# Side-chain replacements in a minibinder for a pentatricopeptide repeat protein

The target was a pentatricopeptide repeat-containing protein from Petrosaviidae.

Target sequence: MASSTSSFLAPLPPLLPAPPPPPHRNPKPVTTITCGPRDNRGPILRGRTLSTEAILAVQSLKRSAAAAASADPTALLSRLLKPDLLAVLAELQRQGRPALALRVLSAARGEPWYRPDCSLFAAMVKSLHRKEMGAEIDALVRDAAAELEREGGIGGNDLRGPARLVKALTEAGRTDGVRMVYGMMKRGGCVPDEYLFKFMIRGLRRLGDDDGAEEVERDYHVWCEGGPVPPPPDATTVL

Starting binder: MEYIELNEDEYEFYQLYLRLREQGFSKEEQREGLRIFFRNINGEPFDADLDEDMSEETYQYVLNFRKLLNRVMRQIDRQ

Here is the predicted structure of the unmutated complex.
């Protein structure tokens, strides 16, 4: 018999492909298990983004962190495929574990598929802000900006990621980060919509950054008149 | 002990429980991992508002899965 995973599927008394082995049968636990291959319709699945391997990775990371604060399970993380690694990152953010999520992000940066992504950075900023980790937000933004610049900056083809990142930074009170990301958007031709302009203006004024708010407000008025938003001067002062 | 027929998702859930136990995770770590699995497929298990627009098939699927979850949680408690 090929593998006795025991599983499903249209097939058989009993098995897996993987399934596997079992060989044969698993020892009978308190609950005996059989798969029901007759149910060709799966239920409507909600949020089925975490595999068993991703869940085990989350629990392993948390156990390692509890046992040794400096543990870095690079070997564990390097075995995960892209969807699982990103799912682990998102789950740690959901659980309120942004310090561990940053370690997972660091591992993701070493992967050949990795590209800087403003939506991913925005999620990380929100998670760090909920834990009042402002210094870590500032470091993340500096590193993210460097990565984005190496990839050609923030282009004008999609506002969604950059808008999420600016909103997250504004809500976290990181005015230097807001100005840094907005400056990158201007250089790359990523023009805010009216809502994002107003959101930034209100946020920067609430945070006491009147100079930043005035800059955005001037750009907003130019935008309202249908003019191009001018790029920042060559002599860059980013604050 | 009782024989229980499991669908494919319930089988994966139970296999996750066995793997968590085999790898030496604490009781709470086992509960946490299993809640993650359940939420990922079914939504929040303590939510009193099962979506009443839910099809009868989906509703019965979630209820049966909750029975398995509760049984496994009791097995963890007795470890």
């Amino acid at each position: 018999m090929a593998s006795s995973t025991s599983s499903f599927l249209a097939p058989l008394p009993p098995l897996l492909p993987a399934p596997p082995p079992p060989p044969h049968r698993n020892p009978k636990p308190v609950t005996t298990i059989t798969c029901g291959p007759r149910d060709n319709r799966g239920p409507i699945l909600r949020g089925r983004t975490l595999s068993t391997e991703a869940i085990l990775a989350v629990q392993s990371l948390k156990r390692s962190a509890a046992a040794a604060a400096s543990a870095d399970p690079t070997a564990l993380l390097s075995r995960l495929l892209k969807p699982d690694l990103l799912a682990v990152l998102a789950e740690l953010q959901r659980q309120g574990r942004p310090a561990l999520a940053l370690r997972v992000l660091s591992a993701a940066r070493g992967e050949p598929w990795y590209r800087p992504d403003c939506s991913l950075f925005a999620a990380m900023v929100k998670s760090l802000h909920r834990k009042e980790m402002g210094a870590e937000i500032d470091a993340l933004v500096r590193d993210a900006a460097a990565e984005l610049e190496r990839e050609g900056g923030i282009g004008g083809n999609d506002l969604r990621g950059p808008a999420r990142l600016v909103k997250a930074l504004t809500e976290a009170g990181r005015t230097d980060g807001v100005r840094m990301v907005y400056g990158m958007m201007k250089r790359g031709g990523c023009v805010p919509d009216e809502y994002l302009f107003k959101f930034m203006i209100r946020g920067l004024r609430r945070l006491g950054d009147d100079d930043g708010a005035e800059e955005v407000e001037r750009d907003y008025h130019v935008w309202c008149e249908g003019g191009p938003v001018p790029p920042p001067p060559d002599a860059t002062t980013v604050l | 002990m009782e024989y229980i027929e499991l669908n494919e998702d319930e089988y994966e859930f139970y296999q996750l429980y066995l793997r968590l136990r085999e790898q030496g995770f604490s009781k709470e770590e086992q509960r946490e991992g299993l809640r993650i699995f359940f939420r990922n497929i079914n939504g929040e298990p303590f939510d009193a508002d099962l979506d009443e627009d839910m099809s009868e098939e989906t509703y019965q699927y979630v209820l049966n899965f909750r029975k398995l979850l509760n049984r496994v949680m009791r097995q963890i408690d007795r470890q």

Every structure and every statement about binding here came from prediction, with nothing measured.

## F25Y and F37V

With F25Y and F37V, the binder's predicted hold on the target was far weaker. Its F25 had rested against target Q59, S60 and R63, and its F37 against target I55. The mutant could not be placed reliably, so we could not tell whether the added hydroxyl or the lost ring mattered more.

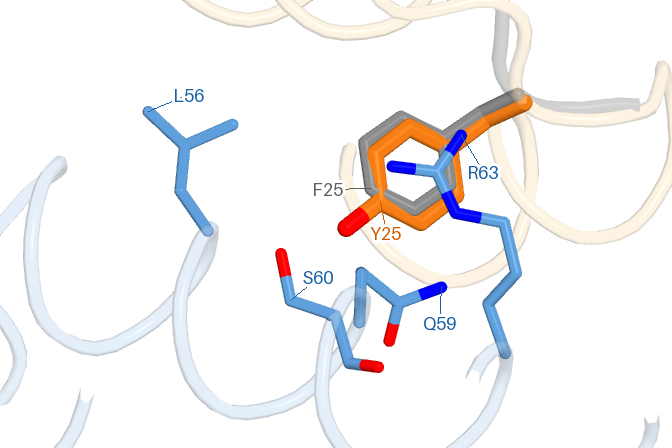
F25Y near target Q59, S60 and R63, with the old side chain gray, the new one orange and target residues blue. Throughout, dashed lines are the polar contacts of just the one model drawn; a bond that most other predictions lack is treated as absent in the text.

## L6M, R39Q and I41L

The L6M, R39Q, I41L mutant was predicted to bind less tightly than the best design so far, still the starting sequence. Binder L6 had touched target I33 and paired its backbone with T34; methionine only grazed P17. Glutamine 39 hydrogen-bonded to target R94 but gave up arginine's salt bridge to E91, while leucine 41 stayed against target R48. The binder shifted, gaining contacts with target L15 and L16 but breaking its D9 salt bridge to R48.

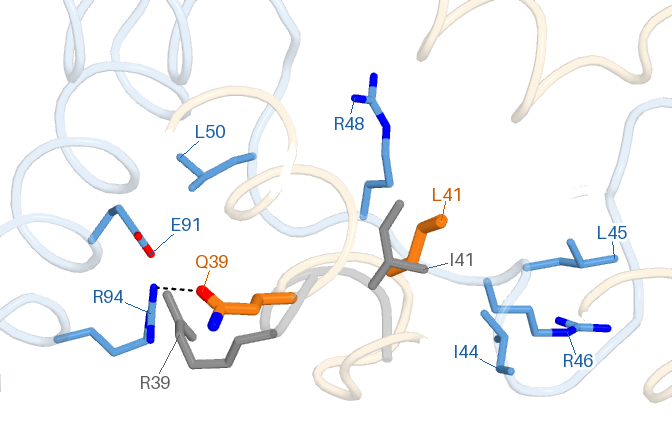
I41L and R39Q near target R48, E91 and R94.

## R39W and N40V

As for R39W and N40V, the binder ended up far worse in the prediction, with no dependable placement. Its N40 had hydrogen-bonded to the backbone of target T49 and L50. Valine's side chain cannot do that, and tryptophan cannot form R39's salt bridge, so this loop may have lost two polar anchors.

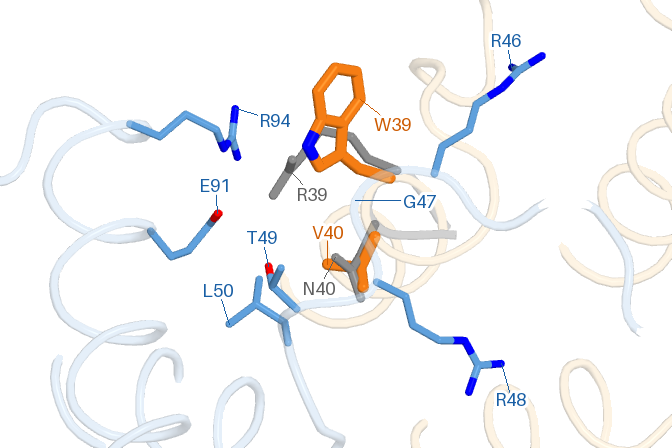
N40V and R39W near target T49, L50, E91 and R94.

## M1I, E8W and E32N

The computed verdict on M1I, E8W and E32N was strongly detrimental, and no trustworthy complex emerged. Binder M1 had touched target V30, and E8 had no regular partner. Binder E32, in the second helix, had a hydrogen bond to target Q59 and a salt bridge to K62, making the shorter, neutral asparagine a plausible suspect.

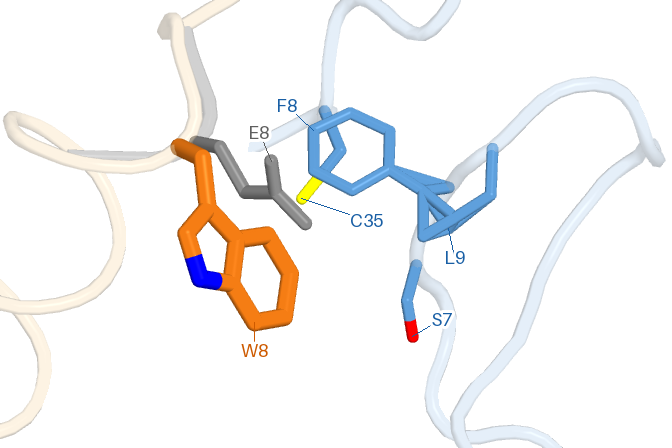
E8W near target S7, F8, L9 and C35.

## E5I, R39K and E57D

As a result of E5I, R39K and E57D, predicted affinity was lost. Isoleucine 5 met target T31, and binder position 57 stayed clear of the interface. Lysine 39 remained near the like-charged target R94 without bridging to E91, suggesting that positive charge alone could not stand in for arginine's reach.

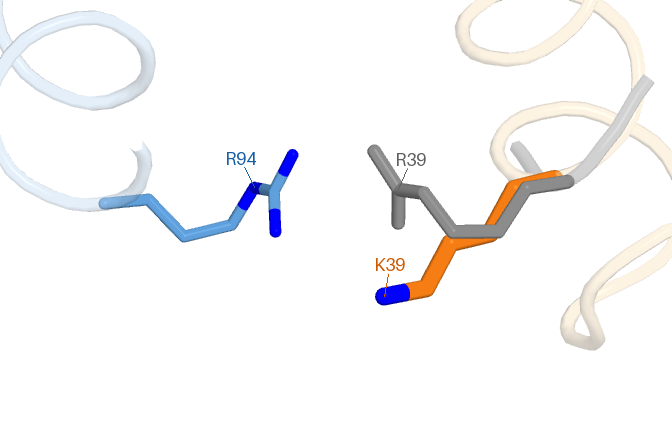
R39K beside target R94.

## I36M and Q60R

In silico, I36M with Q60R looked like an upgrade. In the binder's second helix, I36 had touched target I55 and E91; methionine also reached L50, V58 and Q59. A long, flexible side chain seemed to suit this partly hydrophobic patch. Binder position 60 made no lasting contact either way, though Y61 now met target G42 as the binder shifted. Both replacements were carried forward in the best design so far.

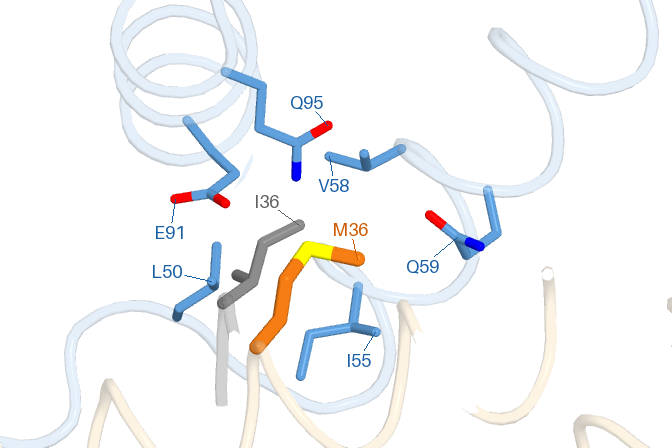
I36M among target L50, I55, V58, Q59 and E91.

## M1W, N7L and R21V

With M1W, N7L and R21V, the predicted hold was essentially unchanged. Binder M1 and N7 had only brushed the target, and R21 had no steady partner. None of the new side chains engaged it, and none was kept.

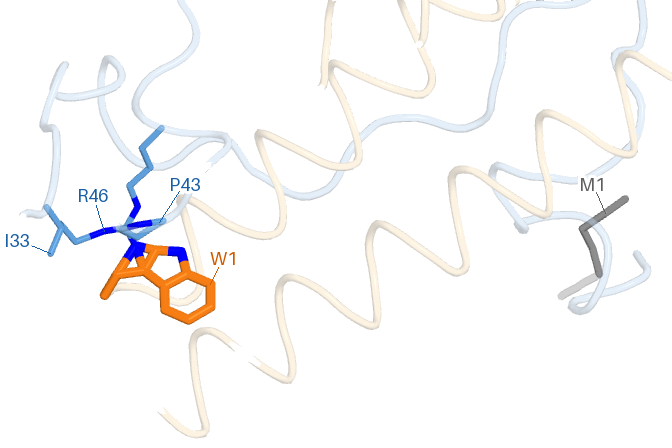
M1W with target I33, P43 and R46.

## Y17F, F25L and R78W

The Y17F, F25L, R78W mutant was computed to bind less tightly than the best design so far. Leucine 25 kept target Q59 and R63 but lost S60, perhaps for want of a broad ring. Binder position 78 traded target L12 for P19, and 17 stayed uninvolved. Some contacts formed elsewhere, but binder E32 lost target Q59, and both D9 and N40 lost R48.

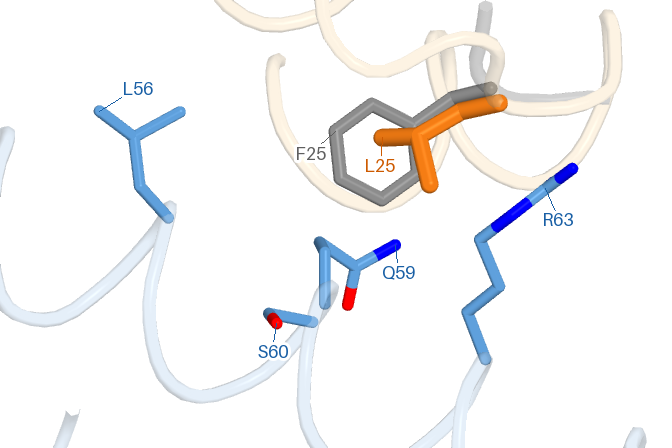
F25L beside target Q59, S60 and R63.

## G33Q and K67H

As for G33Q and K67H, modelled binding ended up far worse, without a credible docking position. Binder K67 had no stable contact, but G33 lay just against target I55 and Q59. A glutamine there may have crowded the two helices apart.

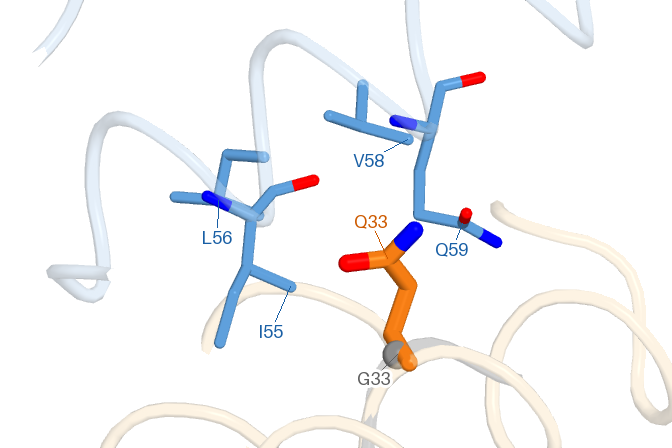
G33Q near target I55, L56, V58 and Q59.

## F25Y, R39Y and Y61S

F25Y, R39Y and Y61S were predicted to be strongly detrimental. Tyrosine 25 kept the phenylalanine's contacts and added a hydrogen bond to the target's S60 backbone, so the ring evidently could fit. Tyrosine 39 still touched target R94. Serine 61, however, lost target G42 and P43, while binder D9 and E32 lost their bonds to target R41 and Q59.

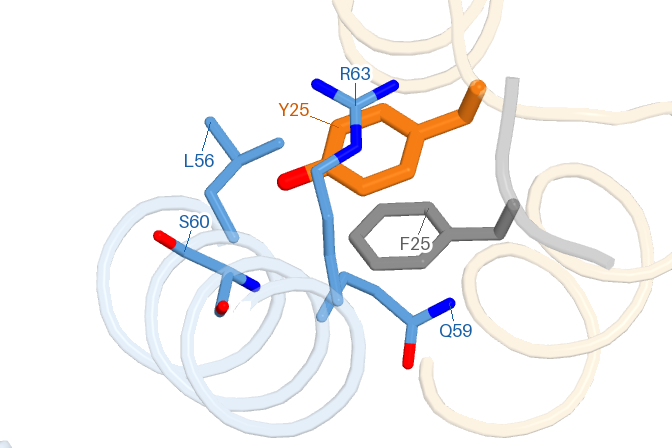
F25Y beside target Q59, S60 and R63.

## Y11M, F25Q and R39W

Y11M, F25Q and R39W brought a large loss of predicted affinity. Binder Y11 had leaned on target I33, F25 on the helix around S60, and R39 on R94. With three contacts altered and no reliable complex, we could not single out a cause.

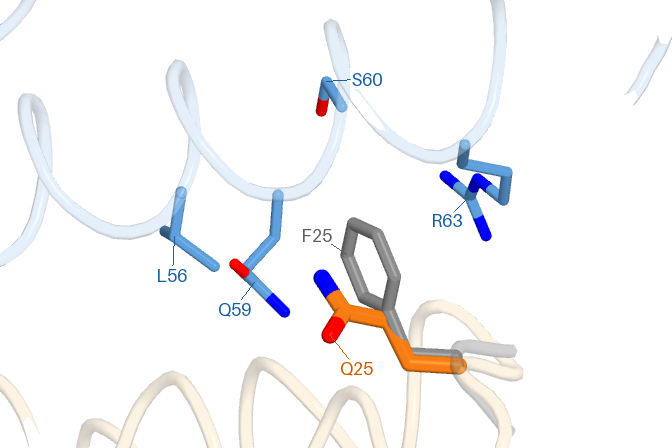
F25Q near target Q59, S60 and R63.

## M36I, N40D and K67H

In the model, M36I, N40D and K67H looked like a wash, and they were not kept. Isoleucine 36 retained only target I55, and binder D9 lost its salt bridges. Aspartate 40 added hydrogen bonds to target T49, which may have compensated. Histidine 67 again appeared among the replacements, here without contacts or net harm, pointing toward G33Q as the earlier problem.

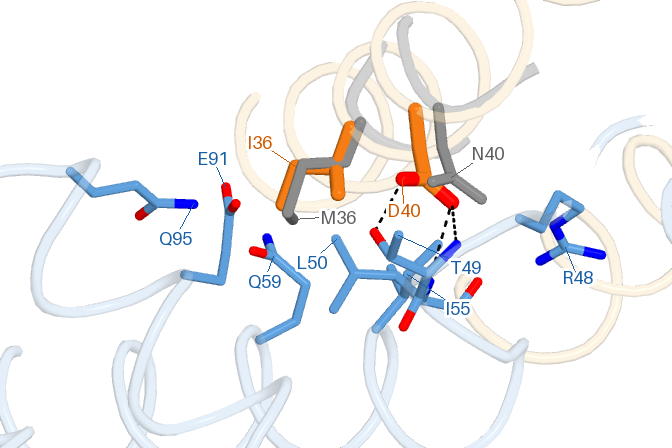
N40D and M36I near target R48, T49, L50 and I55.

## I41V, T58D and D77L

With I41V, T58D and D77L, the binder's predicted hold was stronger. Its I41 had lain against target R48; valine instead touched T49 and made a backbone-to-backbone hydrogen bond with G47. The smaller side chain may have let the loops approach, although the whole binder docked differently, which obscured the cause. Binder position 58 stayed against target P43, and 77 had no steady partner. All three replacements joined the best design so far.

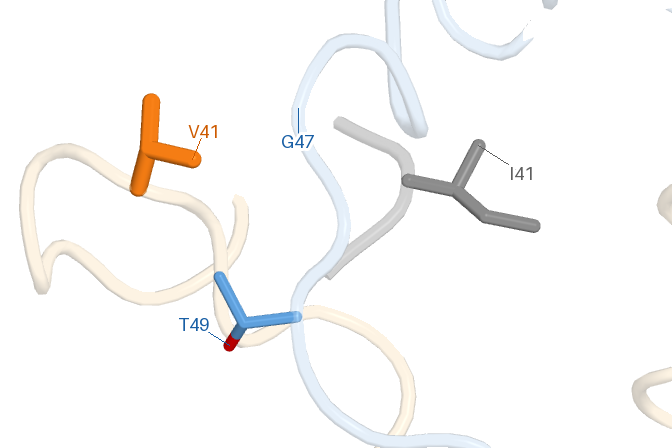
I41V beside target G47 and T49.

## N7Y, F25Q and Q75V

The N7Y, F25Q, Q75V mutant was expected to bind less tightly than the best design so far. Glutamine 25 exchanged the ring's broad contact for a hydrogen bond to the target's Q59 backbone, probably a poor trade. In a changed orientation, tyrosine 7 met target R41, and binder position 75 left target P13 and L15 for I33.

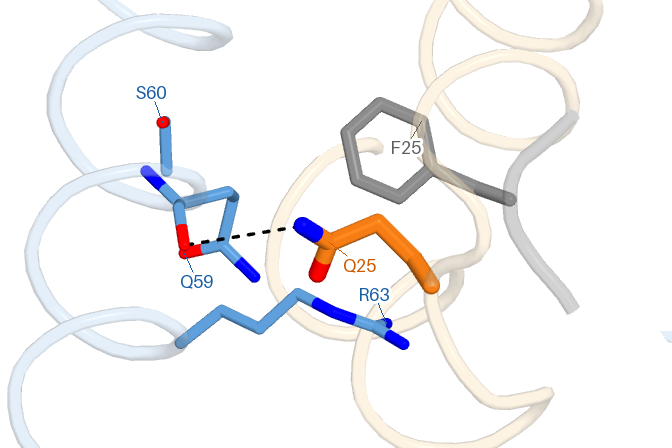
F25Q beside target Q59, S60 and R63.

## Y3D, N7Q and E32T

As for Y3D, N7Q and E32T, predicted binding ended up worse, with the binder reoriented. Aspartate 3 lost the tyrosine's contact with target A10 and P11, nonpolar residues ill suited to a charge. Binder position 7 remained marginal. Threonine 32 kept the hydrogen bond to target Q59 but could not form the salt bridge to K62.

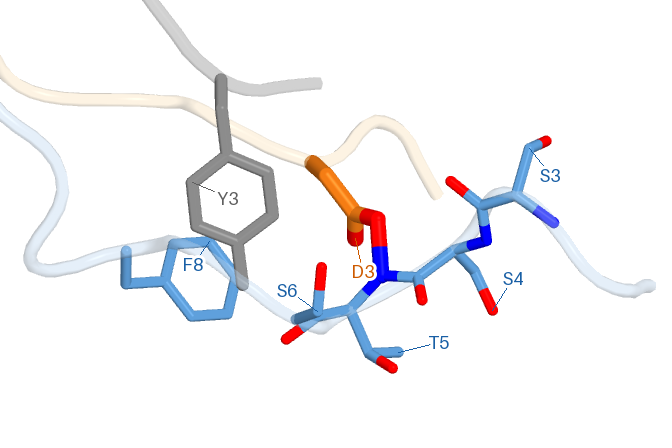
Y3D near target T5, S6 and F8.

## M36F, D58Y and Y61L

The computed verdict on M36F, D58Y and Y61L was strongly detrimental. Phenylalanine 36 touched only target I55 and Q95, perhaps too rigid to follow the surface as methionine had. With the binder docked differently, tyrosine 58 lost target P43, and leucine 61 merely skimmed P43 and I44.

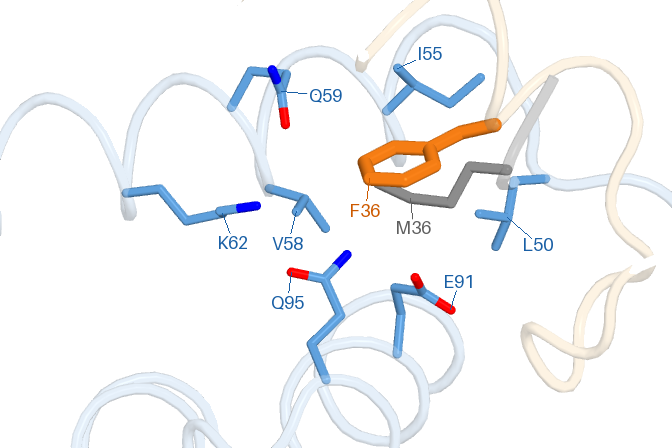
M36F among target L50, I55, V58 and Q95.

## What this target wants from a binder

The best design overall carried I36M, I41V, T58D, Q60R and D77L. It was predicted to bind far better than the start, with a confidently modelled interface.

Final binder: MEYIELNEDEYEFYQLYLRLREQGFSKEEQREGLRMFFRNVNGEPFDADLDEDMSEEDYRYVLNFRKLLNRVMRQILRQ

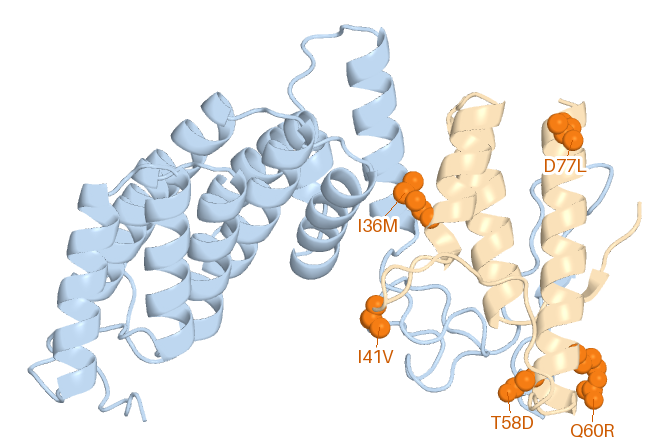
The final complex, with the target pale blue, the binder pale orange and side chains that differ from the start as orange spheres.

The predictions favored hydrophobic cover for the target helix from T52 to R63: binder L16, L20, F25 and a flexible M36, with glycine leaving room at 33. Around that core, they favored glutamate at binder 32 for target K62, arginine at 39 for E91, and acidic D9 and E12 facing R41 and R48.

The target loop from G42 to T49 was met by binder F37, F38, Y61 and a compact V41, while binder Y3, L6, Y11 and Y14 lay along target F8 to L15.

The predictions argued against enlarging binder 33, placing a rigid ring at 36, removing the ring at 61, or replacing F25, E32 or R39. Because replacements always came in groups, each of these preferences remained an inference.